The target is an AcrR family transcriptional regulator from Thermomonosporaceae.

Target sequence: MGEVDERVLAMAARLFGRLGYDATTLEMVRGAAGAGAEDSVLLKSGKDELYLAVLRGLYEMESESLEAAYREGDGGIAGLHGLVDAFFDFVIDHPEFAAMWWQRGLKDASDLPPLEQDYPPPLLTYLAERPWPGLPGTLDRHFLSWIIVWTVSGFIHSGYPDETGRRRHADHRPTVALVRARLHDLVTRAV

Starting minibinder: FNFDFDIKNPIQRKAVIFAYLQDQDEEEDKEFLEKLEEHRGKLSEEDYQDILDTFEEAKEKFGR

Structure prediction before any mutation:
């Protein structure tokens, strides 16, 4: 992938995250990407292909992080906590993932084909479909995967109201640490 | 950054500016402002001030 296409992909991810698919135009992406953007193969492919390319790129990066955590894990509870941390860190580093996920649930990009069959979040693959000999066979790993996705993505996208009612976001380090710790507590209790 | 893009829609303009400025350094911030001044003749005073306000908001948001 050329340097201009990498810039276009990055700018598109940010714009889709901030505005959603329906409100983002290729002219906006071109404006943000700057010089040379008119030569981009990704921009010439159209908005639907650009959106899918952004989604594929995010899922590839997530998969790389989860693969590393899975391979380093023990296939049991410690490995599961490692997977949770890897996913949490990925969404912190790529908040557009959470934004795009929630937007699709609210019918953004609804004229594209159903995406969930072709582009499930990789966390589902790694937790629900990979071997976990150290976890109970009665654990519903598919549903646990969704609990983790909803919790992390919901926090990163929408924040966490603290005890005074102030909504805290990922830039507030104590709240990030609190939410992470509480998610780990829940995961421990679910096993 | 391409100021020839339609910058009259404030919601879209803010999103484009934030997307661009997210990974910039202080030298690139200066270049953004220089290009803004070069483009000023095509902007109303209200739009020019809005872009400056957006730039300052982005600097604060991104820790610069």
């Amino acid at each position: 992938m050329g340097e201009v296409d990498e810039r276009v992909l990055a700018m598109a991810a940010r714009l889709f995250g901030r505005l959603g698919y329906d409100a983002t135009t290729l002219e906006m992406v071109r404006g943000a990407a700057g010089a040379g953007a008119e030569d981009s193969v990704l921009l010439k492919s159209g908005k639907d292909e650009l959106y899918l390319a952004v989604l594929r790129g995010l899922y590839e990066m997530e998969s790389e992080s989860l693969e590393a955590a899975y391979r380093e894990g023990d296939g049991g509870i410690a490995g599961l906590h490692g997977l949770v941390d890897a996913f949490f860190d990925f969404v912190i580093d790529h908040p557009e993932f959470a934004a795009m996920w929630w937007q699709r649930g609210l019918k953004d990009a609804s004229d594209l084909p159903p995406l969930e069959q072709d582009y499930p979040p990789p966390l589902l693959t790694y937790l629900a479909e990979r071997p976990w000999p150290g976890l109970p066979g009665t654990l519903d790993r598919h549903f646990l995967s969704w609990i983790i996705v909803w919790t992390v993505s919901g926090f990163i996208h929408s924040g966490y109201p603290d005890e005074t009612g102030r909504r805290r976001h990922a830039d507030h380090r104590p709240t990030v640490a609190l939410v992470r710790a509480r998610l780990h507590d829940l995961v421990t209790r679910a096993v | 950054f391409n100021f020839d893009f339609d910058i009259k829609n404030p919601i879209q303009r803010k999103a484009v500016i934030f997307a661009y400025l997210q990974d910039q350094d202080e030298e690139e911030d200066k270049e953004f402002l220089e290009k803004l001044e070069e483009h000023r003749g095509k902007l109303s005073e209200e739009d020019y001030q809005d872009i400056l306000d957006t730039f300052e908001e982005a600097k604060e948001k991104f820790g610069r």

All structures and binding effects here were computed from predicted complexes, not measured.

The first mutant was Lys8Phe/Phe18Met/Ala19Val/Phe62Tyr. The binder's loop residue Lys8 had no steady contact, Phe18 and Phe62 lay against or grazed target Arg18, and Ala19, in helix 1, touched target Arg14 and Leu15. Predicted affinity increased greatly, and this became the reference. Phe8 settled onto target Glu27 and Met28, while Val19 reached target Met11 but gave up a backbone hydrogen bond to Arg14. Met18 kept its predecessor's contact and Tyr62 made none. The added hydrophobic packing probably outweighed the contacts lost at the binder's N-terminus.

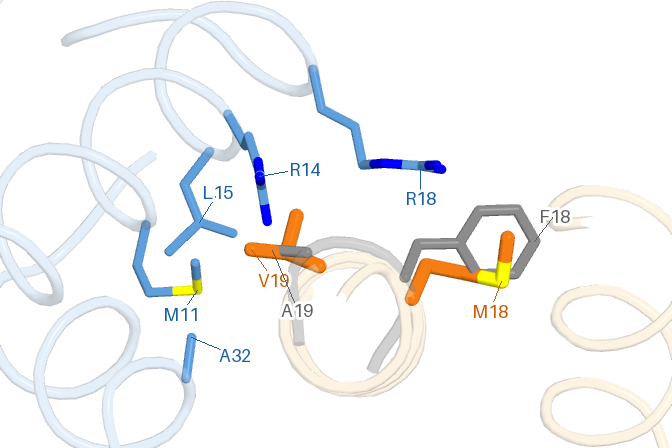
Ala19Val and Phe18Met near target Met11, Arg14, Leu15 and Arg18, with old side chains gray, new ones orange and target residues blue. Throughout, dashed lines are the polar contacts of just the one model drawn; the text counts only contacts that most of the models share.

Phe8Tyr/Ala15Tyr/Val16Ala/Val19Ala changed the binder residues covering target Met28, Leu19, Ala32 and Met11, respectively. The model expected much weaker binding, so the reference stayed. No reliable pose emerged. Shrinking both valines while crowding a ring into position 15 may have spoiled the fit of helix 1.

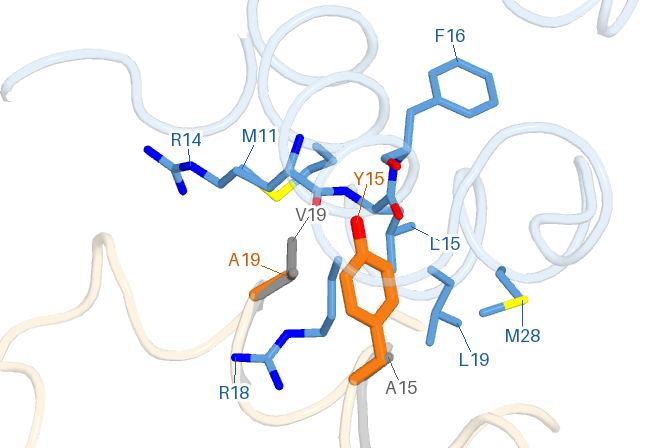
Ala15Tyr and Val19Ala, overlaid on the reference pose, near target Met11, Leu15 and Leu19.

In Ile11Glu/Lys61Glu, the binder's Ile11 had only brushed target Leu19, and Lys61, in helix 3, had sat near target Arg18. The pair made the predicted interaction stronger and was carried forward. Glu11 still brushed Leu19, but Glu61 formed a salt bridge with Arg18. Turning repulsion between positive charges into attraction was the likeliest cause.

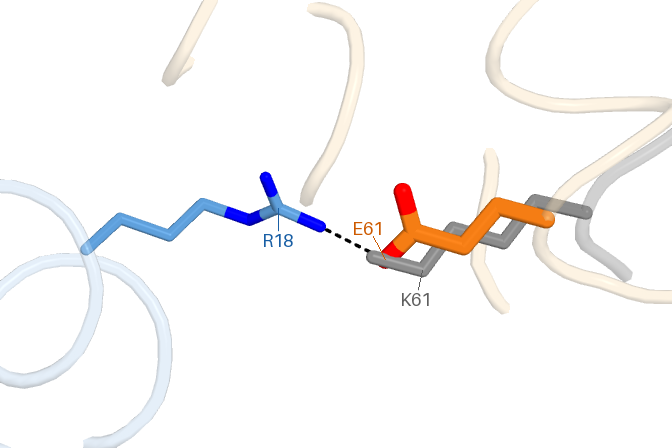
Lys61Glu beside target Arg18.

Next came Glu11Gln/Asp23Arg/Glu61Tyr/Tyr62Gln. The binder's Glu11 grazed target Leu19, Asp23 paired with target Arg14, and Glu61 and now Tyr62 engaged target Arg18, the tyrosine through a hydrogen bond. This was likely a major setback and was dropped. The binder could not be placed with confidence, plausibly because both arginines lost acidic partners and a positive charge arrived near Arg14.

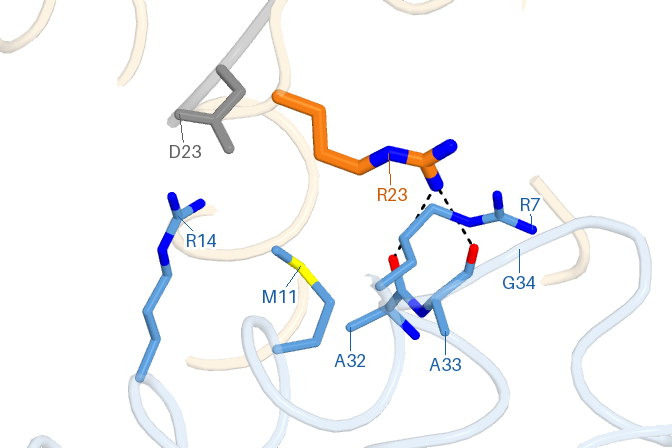
Asp23Arg near target Arg7, Met11 and Arg14.

Ala15Trp/Val19Glu/Tyr20Trp altered helix 1 where it met target Leu19, the Met11/Leu15 patch and Ala32. The modelled complex seemed far more loosely bound, and the mutant was discarded. With no dependable pose, the reason is a guess: tryptophan may have been too bulky, or burying a carboxylate against methionine and leucine too costly.

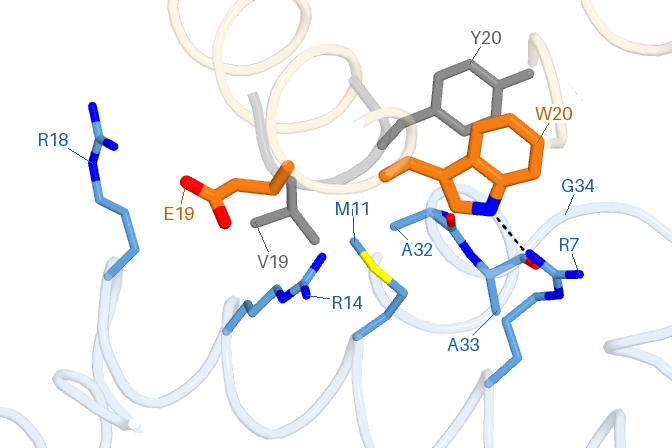
Val19Glu and Tyr20Trp near target Met11, Arg14 and Ala32.

Phe1Val/Gln12Tyr/Val19Ile/Tyr62Trp followed. The binder's Phe1 grazed target Gly31, Gln12 hydrogen-bonded to the backbone of target Ala23, Val19 covered target Met11 and Leu15, and Tyr62 bonded to target Arg18. Predicted affinity fell sharply, leaving the reference unchanged. The pose was again uncertain. Larger side chains at 12 and 62 could have broken the hydrogen bonds, so even the mild-looking isoleucine could not be judged separately.

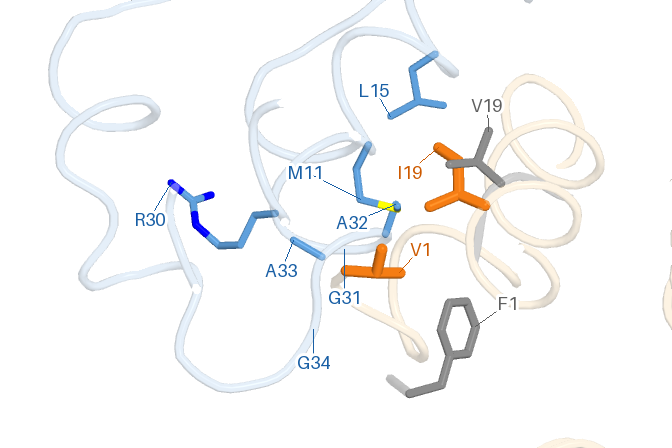
Val19Ile and Phe1Val, overlaid on the reference pose, near target Met11, Leu15 and Gly31.

Met18Phe/Val19Ala/Glu61Tyr/Tyr62Phe replaced the binder's Met18, Glu61 and Tyr62 around target Arg18, plus the valine touching target Met11. Binding was expected to be much weaker, and the set was rejected. Phe18 still lay against Arg18, but positions 61 and 62 let go of it. Ala19 regained its backbone bond to target Arg14 yet fell short of Met11, and Gln12 lost its hydrogen bond. Packing alone apparently could not make up for Arg18's polar partners.

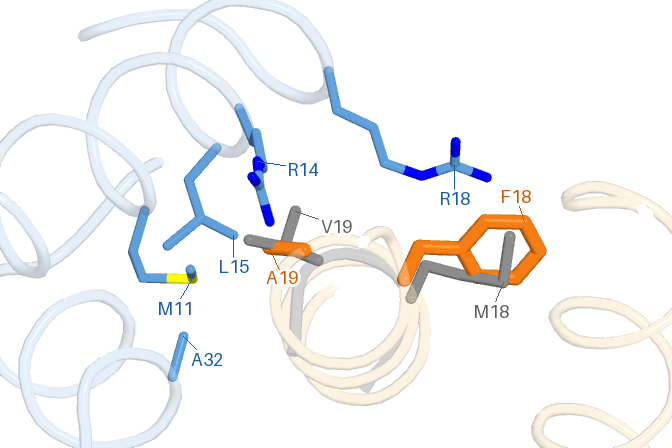
Val19Ala and Met18Phe near target Met11, Arg14, Leu15 and Arg18.

Val19Gln/Glu61Gln/Tyr62Asp changed the binder's contact with target Met11 and Leu15, along with its salt bridge and hydrogen bond to target Arg18. The computed interaction was far weaker than the reference's, which stood. No trustworthy pose was found. Glutamine probably suited the greasy patch poorly, and an aspartate one position along may not have replaced Glu61.

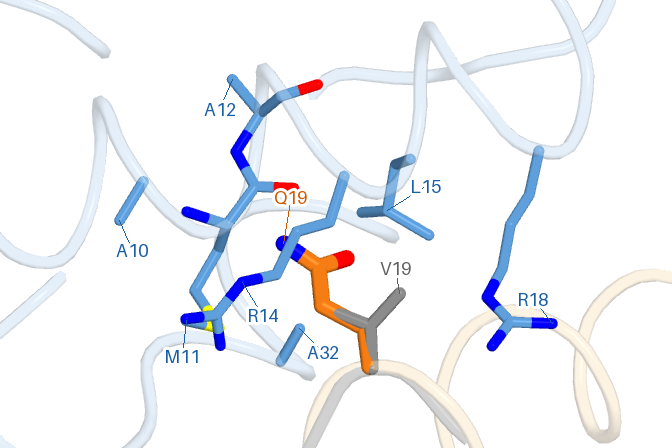
Val19Gln, overlaid on the reference pose, near target Met11, Arg14 and Leu15.

In Ile7Tyr/Val16Pro/Val19Ala/Gln22Ser, the binder's Ile7 had rested on target Glu27, Val16 on Met28 and Ala32, Val19 on Met11, Arg14 and Leu15, and Gln22 on Arg14. The prediction was a large setback, so nothing was kept. The docking was unreliable. Proline lacks the backbone NH that a helix needs, and the smaller residues at 19 and 22 presumably covered less surface.

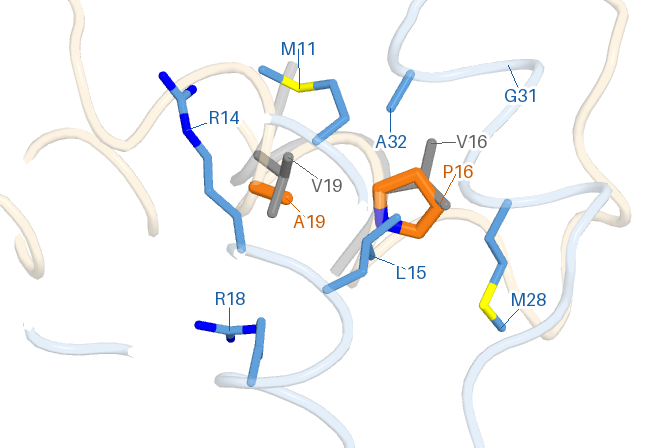
Val19Ala and Val16Pro near target Met11, Leu15, Met28 and Ala32.

Ile7Gly/Gln22Glu/Thr54Ile involved the binder's Ile7 on target Glu27, Gln22 on target Arg14, and Thr54, which had no steady target contact. The modelled complex seemed more tightly bound, and this became the reference. Glu22 kept the packing against Arg14 and added a salt bridge, while Ala15 picked up target Arg18. Neither Gly7 nor Ile54 held onto the target, so the new charge pair was the most plausible source of the gain.

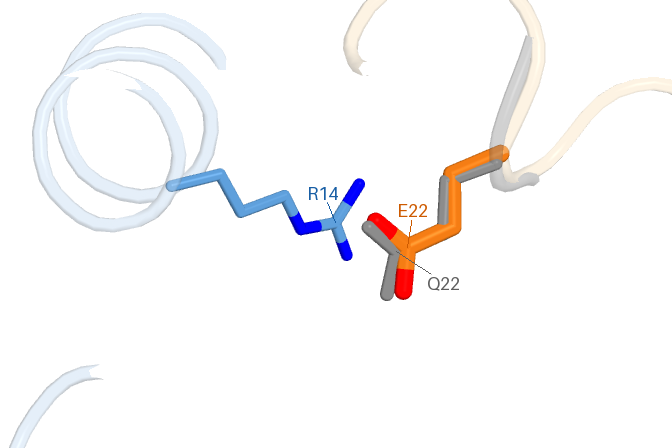
Gln22Glu beside target Arg14.

Val16Ile/Met18Lys/Glu22Trp/Tyr62Arg changed the binder's valine on target Met28 and Ala32, its glutamate on Arg14, and its methionine and tyrosine on Arg18. Computed affinity decreased greatly, and the mutant was set aside. Ile16 kept the valine's contacts, but Lys18 put a positive charge beside Arg18, Arg62 lost the hydrogen bond, and Trp22 traded the salt bridge for packing that extended to target Pro95. The poorer charge match probably outweighed a new salt bridge between binder Arg64 and target Asp171.

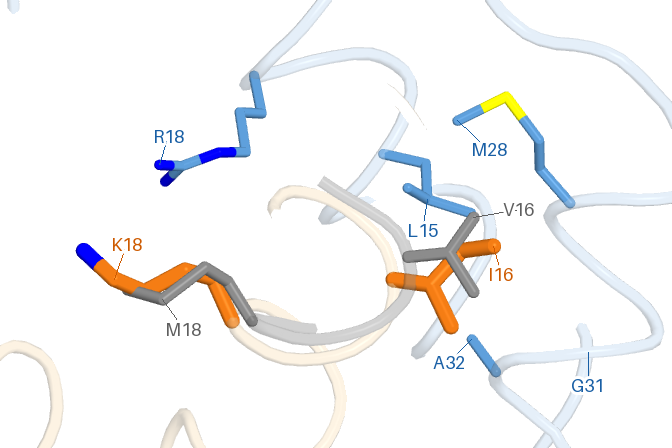
Val16Ile and Met18Lys near target Arg18, Met28 and Ala32.

With Phe1Tyr/Tyr20Glu/Glu61Tyr, the outgoing binder residues had grazed target Gly31, leaned on Ala32 and paired with Arg18, respectively. The model predicted much weaker binding, and the reference held. Tyr1 made no steady contact and Tyr61 only skimmed Arg18. Glu20 still touched Ala32, but the binder's Val16 no longer did. Losing the salt bridge and thinning the nonpolar cover on Ala32 may both have hurt.

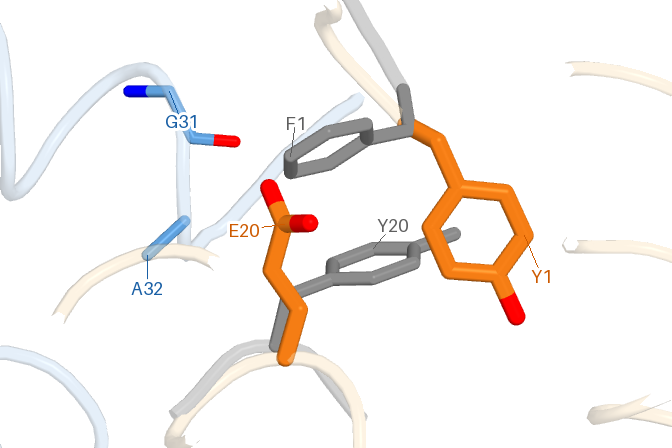
Tyr20Glu and Phe1Tyr near target Gly31 and Ala32.

Val16Pro/Glu22Val/Glu61Asp replaced the binder's valine on target Met28 and Ala32 and its glutamates on target Arg14 and Arg18. The predicted interaction was far weaker, so these were not retained. The binder shifted, with Pro16 now on target Leu15 and Met28 and the N-terminal loop making new contacts around target Arg30 to Gly34. Val22 could not form a salt bridge, and Asp61 made none despite its charge, perhaps because it was too short or because the pose had moved.

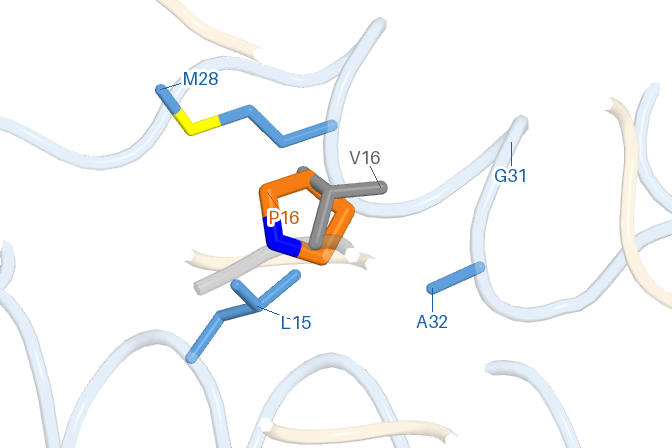
Val16Pro near target Leu15, Met28 and Ala32.

Asp6Pro/Asn9Asp changed binder loop residues that had no steady contact with the target. It was likely a wash, and the reference was kept. Pro6 just brushed target Glu27 and Asp9 stayed clear, consistent with these positions contributing little to the interface.

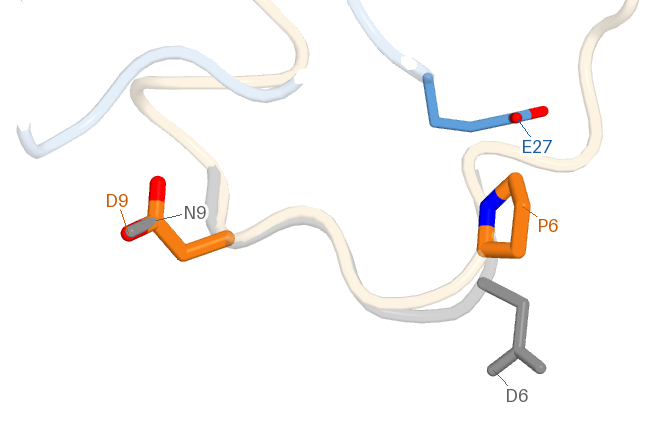
Asp6Pro and Asn9Asp near target Glu27.

In Ala15Thr/Tyr20Lys/Glu61Leu/Tyr62Phe, the binder's Ala15 had touched target Arg18 and Leu19, Tyr20 had covered Ala32, and Glu61 and Tyr62 had held Arg18. The modelled complex seemed much looser, and the mutant was dropped. Thr15 kept the alanine's contacts, but Lys20 hardly reached Ala32, and Leu61 and Phe62 disengaged. The binder's Glu22 gained a salt bridge to Arg18, apparently too little to replace the grip of helix 3.

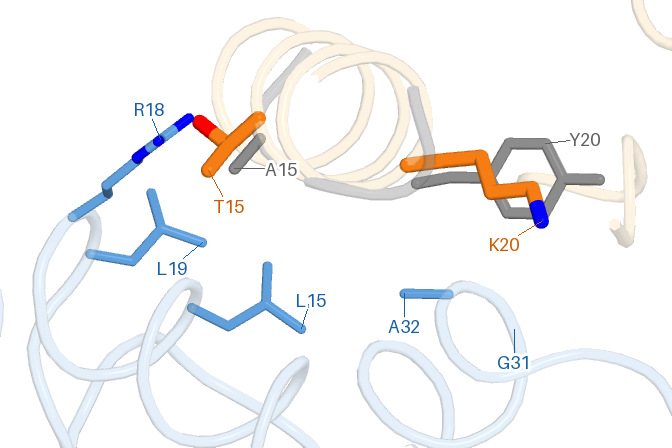
Ala15Thr and Tyr20Lys near target Arg18, Leu19 and Ala32.

Met18Phe/Glu22Asp/Asp23Ala/Glu61Ile changed the binder's methionine on target Arg18 and its acids paired with target Arg14 (22 and 23) and Arg18 (61). Predicted affinity dropped steeply, and the reference remained. Phe18 kept its contact and Asp22 its salt bridge, but Ala23 and Ile61 could not pair with the arginines, and Tyr62 lost its hydrogen bond. Removing that negative charge was probably the main cost.

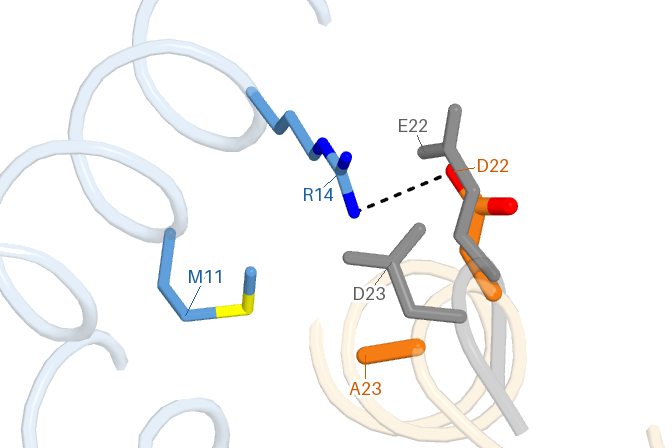
Glu22Asp and Asp23Ala near target Met11 and Arg14.

The best design overall combined Lys8Phe/Phe18Met/Ala19Val/Phe62Tyr, Ile11Glu/Lys61Glu and Ile7Gly/Gln22Glu/Thr54Ile. It had a confidently modelled interface and was predicted to bind far better than the start.

Final sequence: FNFDFDGFNPEQRKAVIMVYLEDQDEEEDKEFLEKLEEHRGKLSEEDYQDILDIFEEAKEEYGR

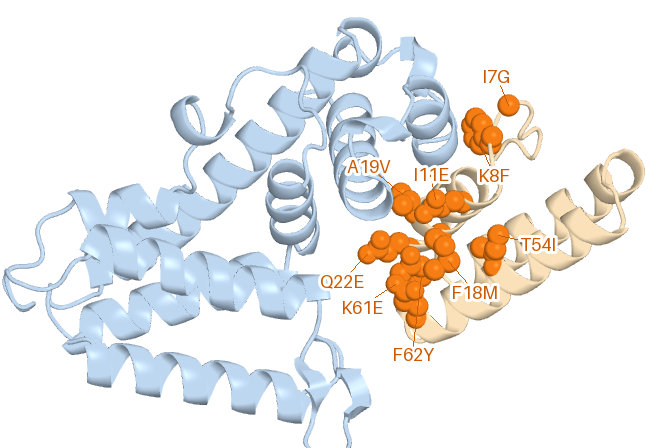
The final complex, with the target pale blue, the binder pale orange and side chains that differ from the start as orange spheres.

Against this target, the predictions favored acidic partners for its arginines: binder Glu22 and Asp23 for Arg14, and Glu61, backed by Tyr62's hydroxyl and Met18's packing, for Arg18. They also favored compact nonpolar residues on helix 1, with Ala15 on target Leu19, Val16 on Met28 and Ala32, and Val19 on Met11 and Leu15. Around these, the binder's Phe8 covered target Glu27 and Met28, Tyr20 covered Ala32, and Gln12 bonded to the backbone of Ala23.

The predictions argued against positive charge near the arginines, losing Glu61, large rings at 15, proline at 16, and replacing Val19 with something smaller or polar. Every mutant changed several residues at once, so these preferences are inferences from combinations.